Nanobody mutations at a site on the transcriptional regulator GltR

The target was GltR, a helix-turn-helix transcriptional regulator from Rhodobacterales, and the sequence used may cover just one domain of the protein.

Target sequence: MDISLIKTFIEVARTGSFVAASSRLFVTQSAVSLRIQRLEDSLGHPLFIRSKAGAVLTPEGTQFERYALSLLKIWEEARQQISIPEGYTRAFYVGAEYSLWPLLGFAGWTPYRGPCPN

The site was mostly helical, with an exposed loop alongside. The binder was a nanobody of 122 residues, numbered here sequentially along the chain and not by an antibody scheme.

Starting nanobody: QVQLQESGGGLVQAGGSLRLSCAASGTSLRDSSWGWYRQAPGKERELVAGILSDGGTYYADSVKGRFTISRDNAKNTVYLQMNSLKPEDTAVYYCAVREEGPYAYEDDEIYWGQGTQVTVSS

Predicted structure:
């Protein structure tokens, strides 16, 4: 599976245009068309209705879009975790959680006091 | 906020070569895709070459076999080697970069350079 197919699908869906998507992805329009065709072949359903005015999602395309966004999020998270140096993987994850605590308003929270019962 | 500076443009005879450079500053670009675009007077801007974060390269049909895109991540710089230049390659050449974040398409911005003139005389 090639994640570039998913990225390309999302960009065409967002812009409504194969040409606009190609410009934002830094690839040729023929590359965009090929990627969409491969994705549609793999799923067994057309995902776009293509016209001179642009591209709109089919019902199957609309349904797939939710999954495509989730797939891309999981892929990007995995890439980032693998790319972080080993010593930083655990420290970064803990540090990110600490940096979010002031933003989430935990300052007014009074946590449970006392040892955890067995 | 990324700032791009193109260099290496100029006047060259048909059949000659130029190498364009585009250096980025103002941010760290860990996962980025880069593009070279060009615009001749009275024409729409067109993709010349792209190099994606995974290393994949793409070329307009009009420049395949003559132009090569590459990058040096240590210098935050992308290059366009332009060989066998033709008068129809005359244009302002723009560099563009897109950062790829951990969350797709939420804060995707494309940053553009100011452009560098390439003129190919016959």
């Amino acid at each position: 599976m090639d994640i570039s197919l998913i990225k390309t699908f999302i960009e065409v869906a967002r812009t409504g245009s194969f040409v606009a998507a190609s410009s934002r992805l830094f690839v040729t329009q023929s590359a965009v068309s090929l990627r969409i065709q491969r994705l549609e072949d793999s799923l067994g359903h057309p995902l776009f209705i293509r016209s001179k005015a642009g591209a709109v999602l089919t019902p199957e395309g609309t349904q797939f879009e939710r999954y495509a966004l989730s797939l891309l999020k999981i892929w990007e998270e995995a890439r980032q975790q693998i790319s972080i140096p080993e010593g930083y993987t655990r420290a970064f994850y803990v540090g990110a959680e600490y940096s979010l605590w002031p933003l989430l308003g935990f300052a007014g929270w009074t946590p449970y006091r006392g040892p955890c019962p067995n | 906020q990324v700032q791009l500076q193109e260099s290496g443009g100029g006047l060259v005879q048909a059949g000659g070569s130029l190498r364009l450079s585009c250096a980025a500053s103002g941010t760290s670009l860990r996962d980025s895709s880069w593009g070279w675009y060009r615009q001749a007077p009275g024409k729409e801007r067109e993709l010349v070459a792209g190099i994606l974060s995974d290393g994949g390269t793409y070329y307009a049909d009009s420049v395949k076999g003559r132009f090569t895109i590459s990058r040096d991540n240590a210098k935050n710089t992308v290059y366009l080697q332009m060989n066998s230049l033709k008068p129809e390659d005359t244009a302002v050449y723009y560099c563009a970069v897109r950062e790829e974040g951990p969350y797709a398409y939420e804060d995707d911005e494309i940053y553009w350079g100011q452009g560098t003139q390439v003129t190919v005389s016959s």

On the target, the loop presented F26, V27 and T28. Nearby helices carried the charged K7, E11, R14, R24 and R35, and another helical stretch ran from L69 to Q80. The starting nanobody surrounded target F26 with its own S33, Y37, L47, A96, R98 and I110. All structures and binding outcomes described here were computed, and none was measured. Each trial was compared with the template, meaning the best design up to that point, and every mutation was in the binder.

Trial 1. R98Y+I110M changed two CDR3 residues that lay against target F26 and R24. Binder R98 had also formed a salt bridge with target E11 and a hydrogen bond to the backbone of target R24. Predicted binding was much weaker, and the starting design remained the template. The variant could not be placed reliably on the target. Tyrosine cannot replace a salt bridge, which may explain the loss, although the methionine could also have contributed.

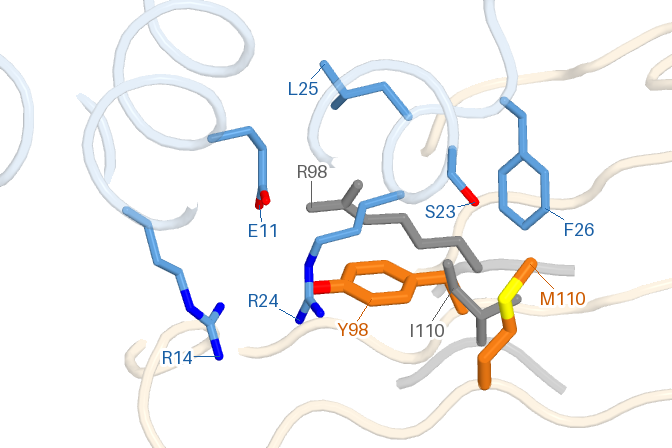
R98Y+I110M beside target E11, R14, R24 and F26, with old side chains in gray, new ones in orange and target residues in blue. The close-ups each come from a single predicted structure, whose polar contacts are dashed; the description keeps to bonds found in a majority of the models.

Trial 2. G35N+G101R gave side chains to two glycines. Binder G35, at the end of CDR1, had grazed target F26, while G101 in CDR3 had brushed target E76 and Q80. Computed binding went down sharply, and the pair was dropped. No dependable complex emerged. Asparagine may have crowded the space occupied by target F26, but its effect could not be separated from that of the arginine.

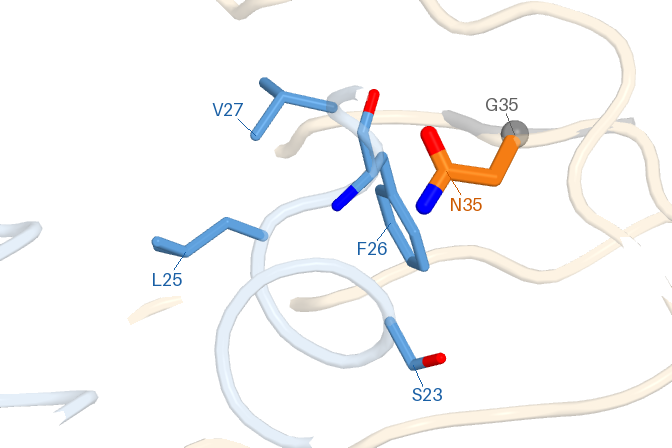
G35N near target S23, L25, F26 and V27, with the variant laid onto the template's pose.

Trial 3. G35R+D108H altered the same glycine beside target F26, along with a CDR3 aspartate that lightly touched target R14 and R24. The combination was predicted to be very harmful and was not kept. Its position on the target was uncertain. Arginine would be bulky and charged in a spot bordering an aromatic ring, and the histidine removed a negative charge near the target's arginines, so either could have been responsible.

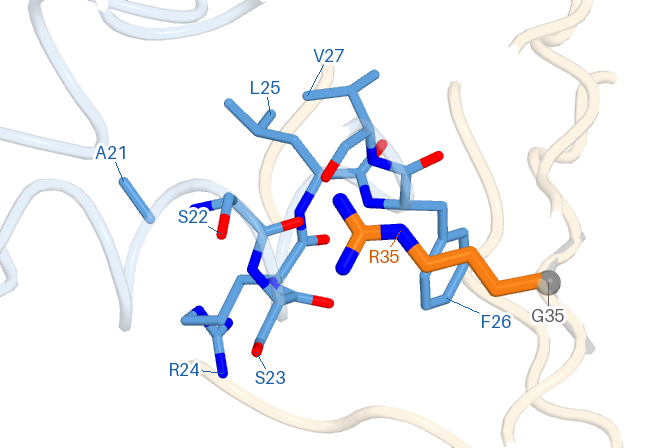
G35R among target residues A21 to V27, with the variant laid onto the template's pose.

Trial 4. G35P on its own replaced the glycine that skirted target F26. It was predicted to diminish binding greatly, so the template stood. Again there was no trustworthy arrangement to inspect. Proline adds bulk and removes a backbone hydrogen-bond donor, so it may have filled the room needed by target F26 or distorted the binder strand beneath it.

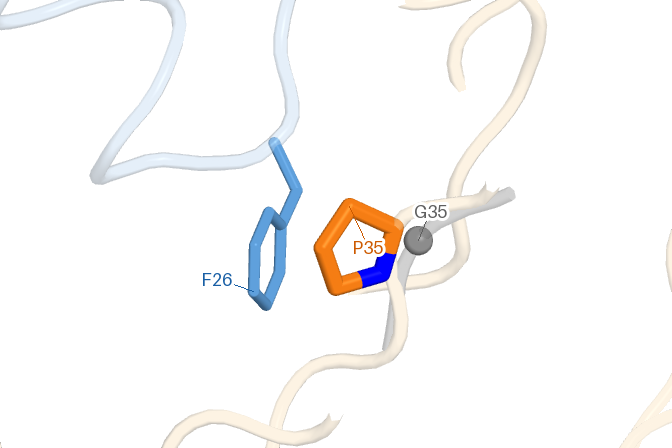
G35P next to target F26, with the variant laid onto the template's pose.

Trial 5. A104V+D108S changed a CDR3 alanine with no lasting target contact and the aspartate at the edge of target R14 and R24. The pair was predicted to be harmless but no real help, and it was not adopted. Binder V104 now rested against target L72, and S108 made a backbone hydrogen bond with target R24. Binder Y105 moved from target L72 to L69, so the hydrophobic contact may have been redistributed more than enlarged.

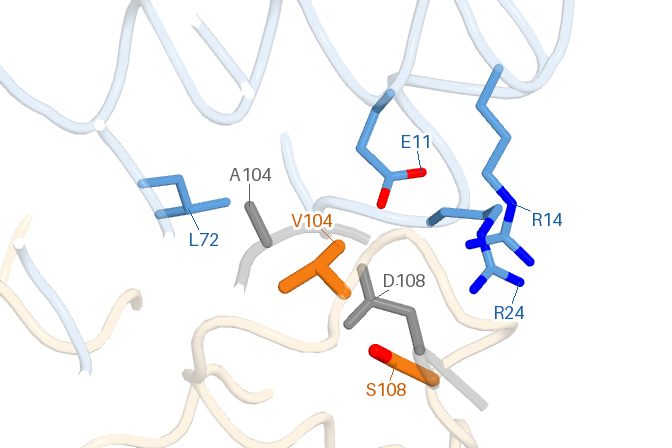
A104V+D108S with target E11, R14, R24 and L72.

Trial 6. Y58M+I110L changed a CDR2 tyrosine that lay against target V27 and A31 and hydrogen-bonded to target R35, plus the isoleucine touching target R24 and F26. Predicted binding was weaker, and neither mutation was retained. The modelled complex was too uncertain to show new contacts. Methionine lacks the tyrosine's hydroxyl and leucine branches differently from isoleucine, so a lost polar contact and a poorer fit were both plausible.

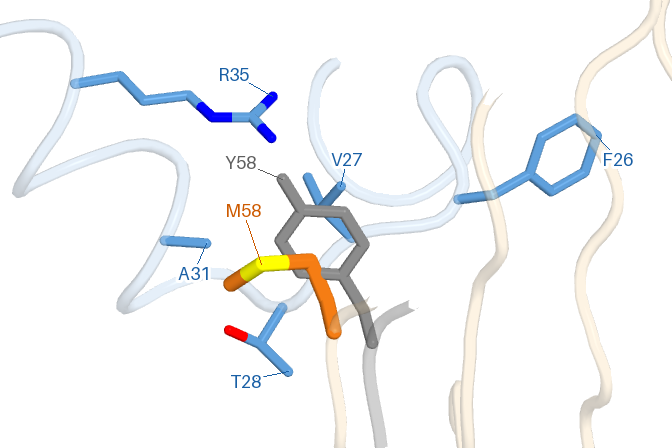
Y58M beside target F26, V27, T28, A31 and R35.

Trial 7. D31F+L52D replaced a CDR1 aspartate that formed a salt bridge with target R79 and a CDR2 leucine that touched target V27. Computed binding went up by a large margin, and this design became the template. Binder F31 lay along target E76, R79 and Q80, while D52 only approached target S4 and K7. The nanobody settled differently, giving up some contacts with target A31, L72 and R24. In exchange, binder S53 hydrogen-bonded to target K7 and R79, and binder D54 formed a salt bridge with target K7. This polar network probably mattered, though neither mutation could be credited alone.

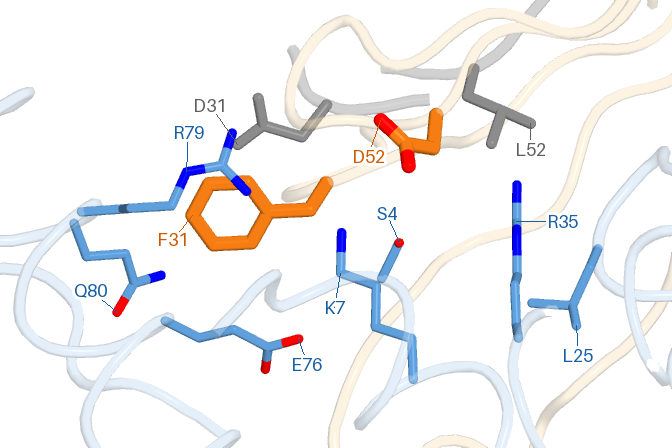
D31F+L52D with target S4, K7, E76, R79 and Q80.

Trial 8. G101Y put an aromatic ring on a CDR3 position that had only glancing contact with target L72 and E76. Predicted binding was essentially unchanged, and the glycine stayed. The tyrosine did no more than brush target L72. The position apparently had room for a large side chain but offered it little to bind.

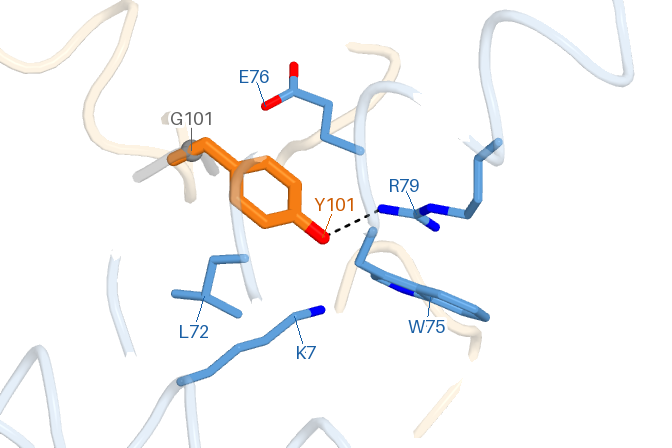
G101Y near target K7, L72, W75, E76 and R79.

Trial 9. S53R replaced the CDR2 serine that hydrogen-bonded to target K7 and R79. The mutation was predicted to be severely harmful and was discarded. The arginine sat close to those same positive residues, the nanobody moved, and binder D54 lost its salt bridge to target K7 and its hydrogen bond to target W75. New contacts elsewhere, including a salt bridge from binder D107 to target R14, did not compensate. Charge repulsion, perhaps with crowding, was the likely cause.

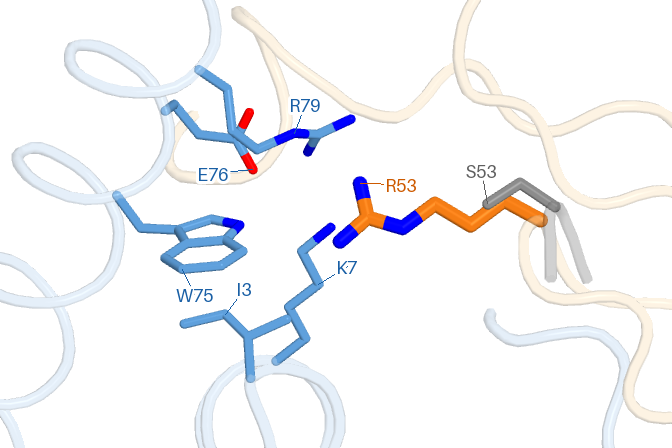
S53R near target I3, K7, W75 and R79, with the old binder laid onto the new pose.

Trial 10. P102Y+D108S changed two CDR3 residues. The proline had rested on target L72 and K73. In this template the aspartate formed salt bridges with target R14 and R24, but also sat near the like-charged target E11. The pair was predicted to boost binding and was carried forward. Binder Y102 spread across target L69, L72 and K73 and made a backbone hydrogen bond with target E76, while S108 kept only slight contact with target R24. Elsewhere, binder R30, D52 and Y58 gained polar contacts with target Q80, K7 and T28, respectively. The ring's broader coverage of the helix was an attractive explanation, but it was never tested alone.

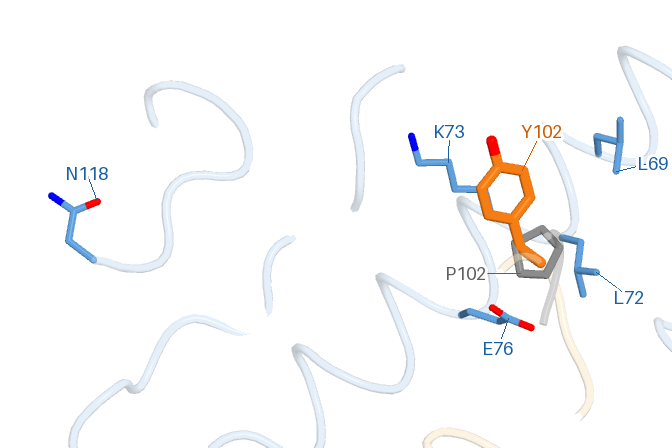
P102Y against target L69, L72, K73 and E76.

Trial 11. D52T+Y102D removed the CDR2 salt bridge to target K7 and the CDR3 ring covering target L69, L72 and K73. Computed binding went down, leaving the template as it was. Binder T52 only skimmed target L25 and V27, and D102 found no stable partner. The nanobody was repositioned, and its CDR1 lost contacts with target E76 and Q80. Aspartate is a poor match for exposed leucines and threonine cannot neutralize a lysine, so both changes may have cost something.

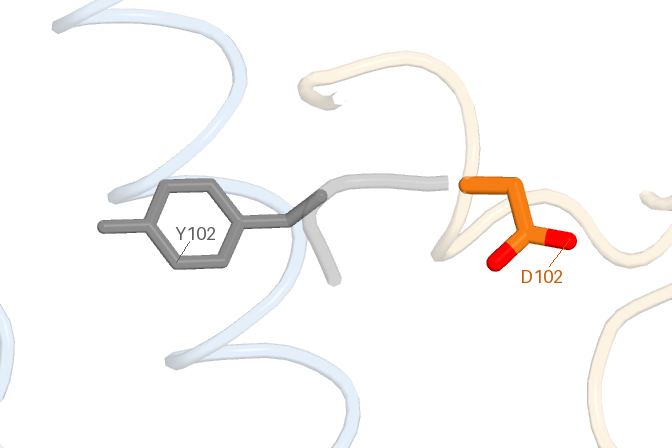
Y102D, with the old binder laid onto the new pose and no target residue close enough to be drawn.

Trial 12. F31Y+D52Y+G101Y introduced three tyrosines. Binder F31 had lain along target E76, R79 and Q80, D52 had paired with target K7, and G101 had grazed target L72 and E76. Predicted binding was far weaker, and the set was rejected. In an altered orientation, binder Y31 retained only target Q80, Y52 hydrogen-bonded to the backbone of target F26, and Y101 made only fleeting contacts. Binder D54 lost its hold on target W75 and R79. Since G101Y had been tolerated in an earlier template, suspicion fell on the other two, especially the bulky, uncharged replacement for D52.

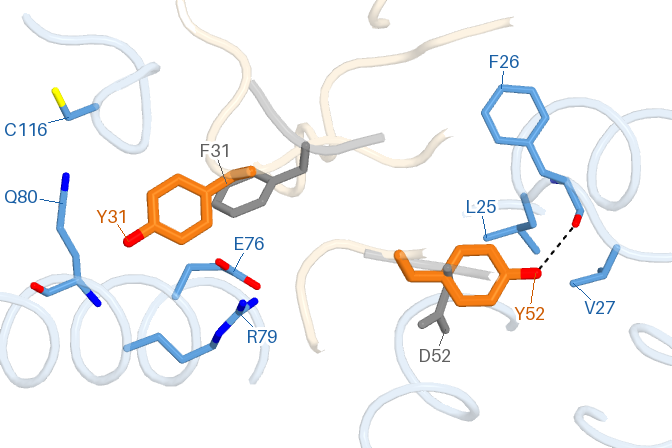
F31Y+D52Y with target L25, F26, V27, E76, R79 and Q80.

Trial 13. G35P was applied to the current template, where the glycine still lay just within reach of target F26. Computed binding fell steeply, and the glycine was kept. As in trial 4, no reliable complex was found. The contacts gained since then did not rescue proline, which suggested a local problem of space or backbone shape.

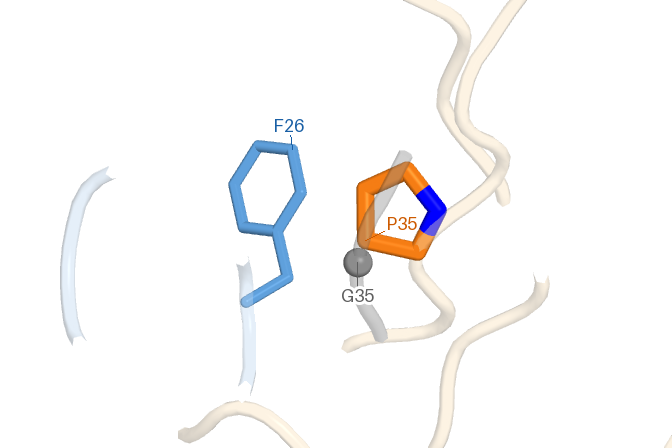
G35P beside target F26.

Trial 14. R30A+F31L+S108R changed two CDR1 residues and one in CDR3. Binder R30 had hydrogen-bonded to target Q80, F31 had contacted target E76, R79 and Q80, and S108 had been marginally in touch with target R24. Together they were predicted to be harmful and were set aside. Binder A30 and R108 made no persistent contacts, and L31 touched only target E76. A reduced grip on the helix or an added positive charge near the target's arginines could each explain the result.

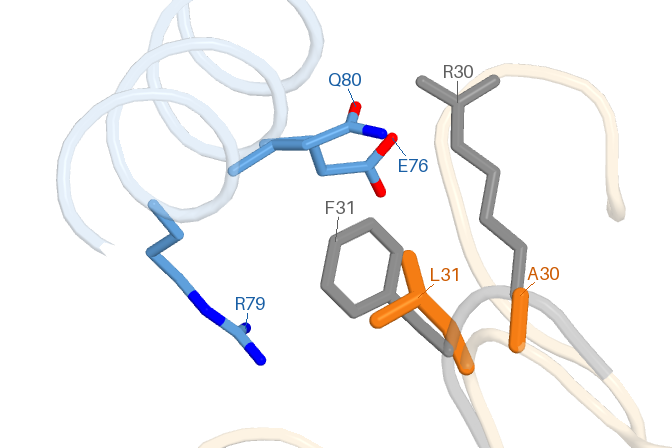
R30A+F31L near target E76, R79 and Q80.

Trial 15. Y58D replaced the CDR2 tyrosine that lay over target V27, T28 and A31 and hydrogen-bonded to T28. This single mutation was predicted to be helpful and entered the template. The aspartate stayed against target V27 and hydrogen-bonded to both the side chain and the backbone of target T28. Framework residue L47 of the binder also gained contact with that threonine. A short hydrogen-bond acceptor seemed to suit the loop better than a large ring, and methionine in trial 6 would have been a poor partner for these bonds.

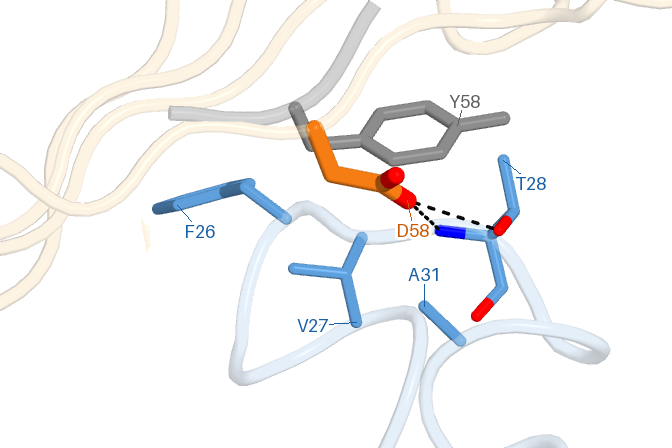
Y58D with target F26, V27, T28 and A31.

Trial 16. F31L+G56D+E109P changed the CDR1 phenylalanine, by then touching target E76 and R79, and two residues without regular target contacts, G56 in CDR2 and E109 in CDR3. Predicted binding was stronger, and all three mutations were kept. Binder D56 formed a salt bridge with target R35, despite lying near the negative target D2. Binder L31 rested on target E76, which gained a salt bridge from binder R30, while P109 stayed clear of the target. The new charge pairs plausibly drove the gain, though no mutation was isolated. F31L had also appeared in trial 14, so its effect there may have come from its companions.

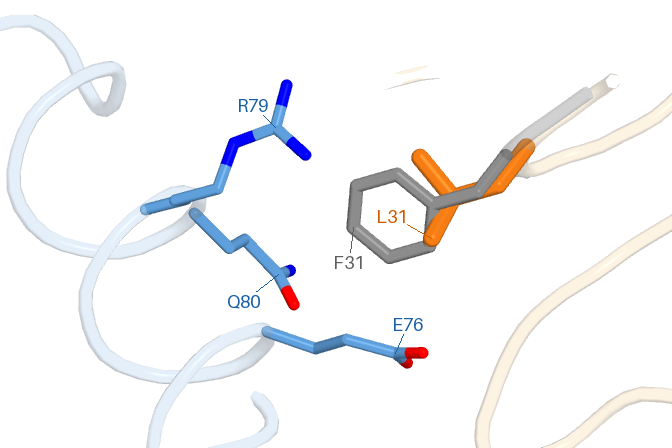
F31L near target E76, R79 and Q80.

Trial 17. G35S+R98Y+I110F changed three binder residues bordering target F26, among them the arginine that paired with target E11 and hydrogen-bonded to the backbone of target R24. The combination was predicted to diminish binding drastically and was not taken up. The variant had no well-defined placement. Added bulk around target F26 and loss of the salt bridge were both reasonable explanations, in keeping with the earlier changes at these positions.

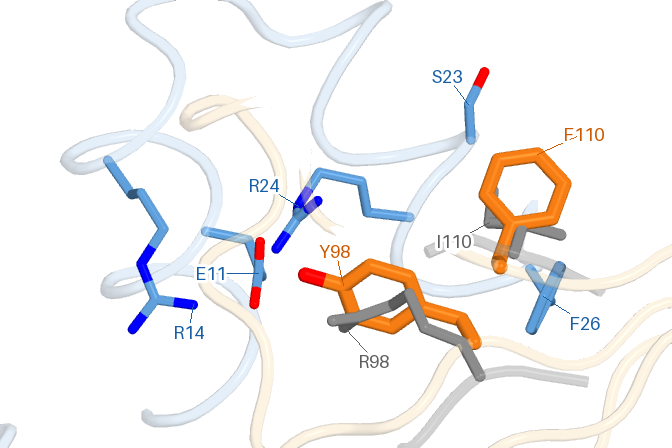
R98Y+I110F near target E11, R14, R24 and F26, with the variant laid onto the template's pose.

Trial 18. Y105T shortened a CDR3 residue that had originally touched target K7, E11 and L72 but now only grazed target R24. Computed binding held about level, and the template was unchanged. The threonine made the same faint contact, and binder Y103 lost a hydrogen bond to target E77. The ring at position 105 apparently contributed little in this arrangement.

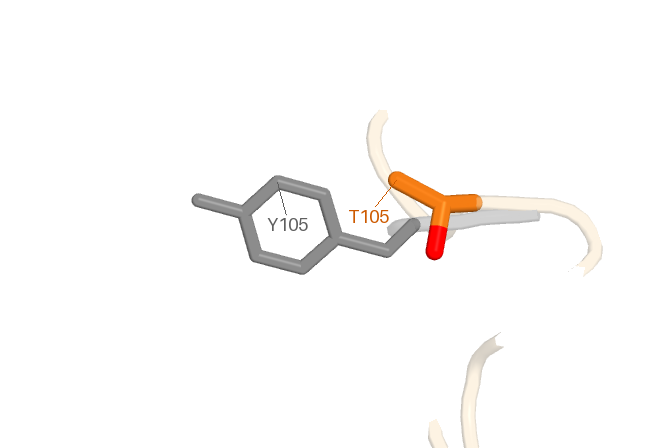
Y105T, with no target residue close enough to be drawn.

The best design overall was the one from trial 16, which differed from the start by D31L+L52D+G56D+Y58D+P102Y+D108S+E109P. Its predicted binding was much stronger than that of the starting nanobody, and its interface was modelled with confidence.

Final nanobody: QVQLQESGGGLVQAGGSLRLSCAASGTSLRLSSWGWYRQAPGKERELVAGIDSDGDTDYADSVKGRFTISRDNAKNTVYLQMNSLKPEDTAVYYCAVREEGYYAYEDSPIYWGQGTQVTVSS

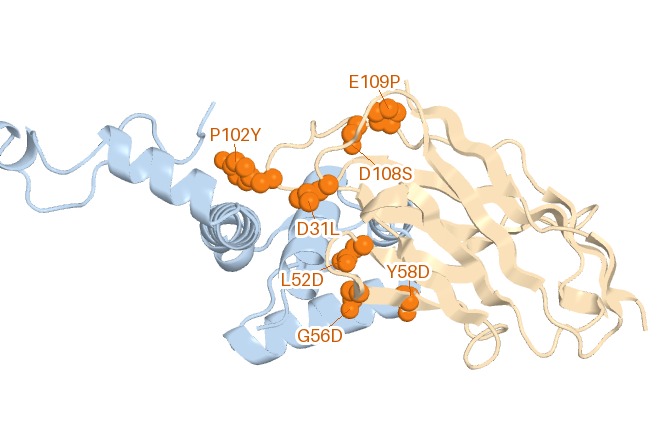
The whole final complex, with the target in pale blue, the binder in pale orange and the side chains that differ from the start as orange spheres.

The predictions favored preserving the pocket around target F26, formed by binder S33, Y37, L47, A96, R98 and I110, with glycine at binder position 35. Every variant that altered G35, R98 or I110 had weaker computed binding, although only G35P was tested alone. Arginine at binder position 98 also supplied the salt bridge to target E11.

They also favored an acidic CDR2 made of short side chains. Binder D52 and D54, helped by E100 in CDR3, met target K7, with D54 also reaching target W75 and R79. Binder D56 paired with target R35, and D58 hydrogen-bonded to target T28, the one gain traced to a single mutation. Along the target helix from L69 to Q80, the preferred design placed an aromatic residue at binder position 102, a hydrophobic one at 31, and arginine at 30 facing target E76 and Q80. Binder positions 101 and 105 tolerated the changes tried without benefit. The changes to avoid, on these predictions, were proline or added bulk beside target F26, loss of the charges on binder D52 and R98, and above all among the charge changes, a positive side chain at binder position 53 facing target K7 and R79.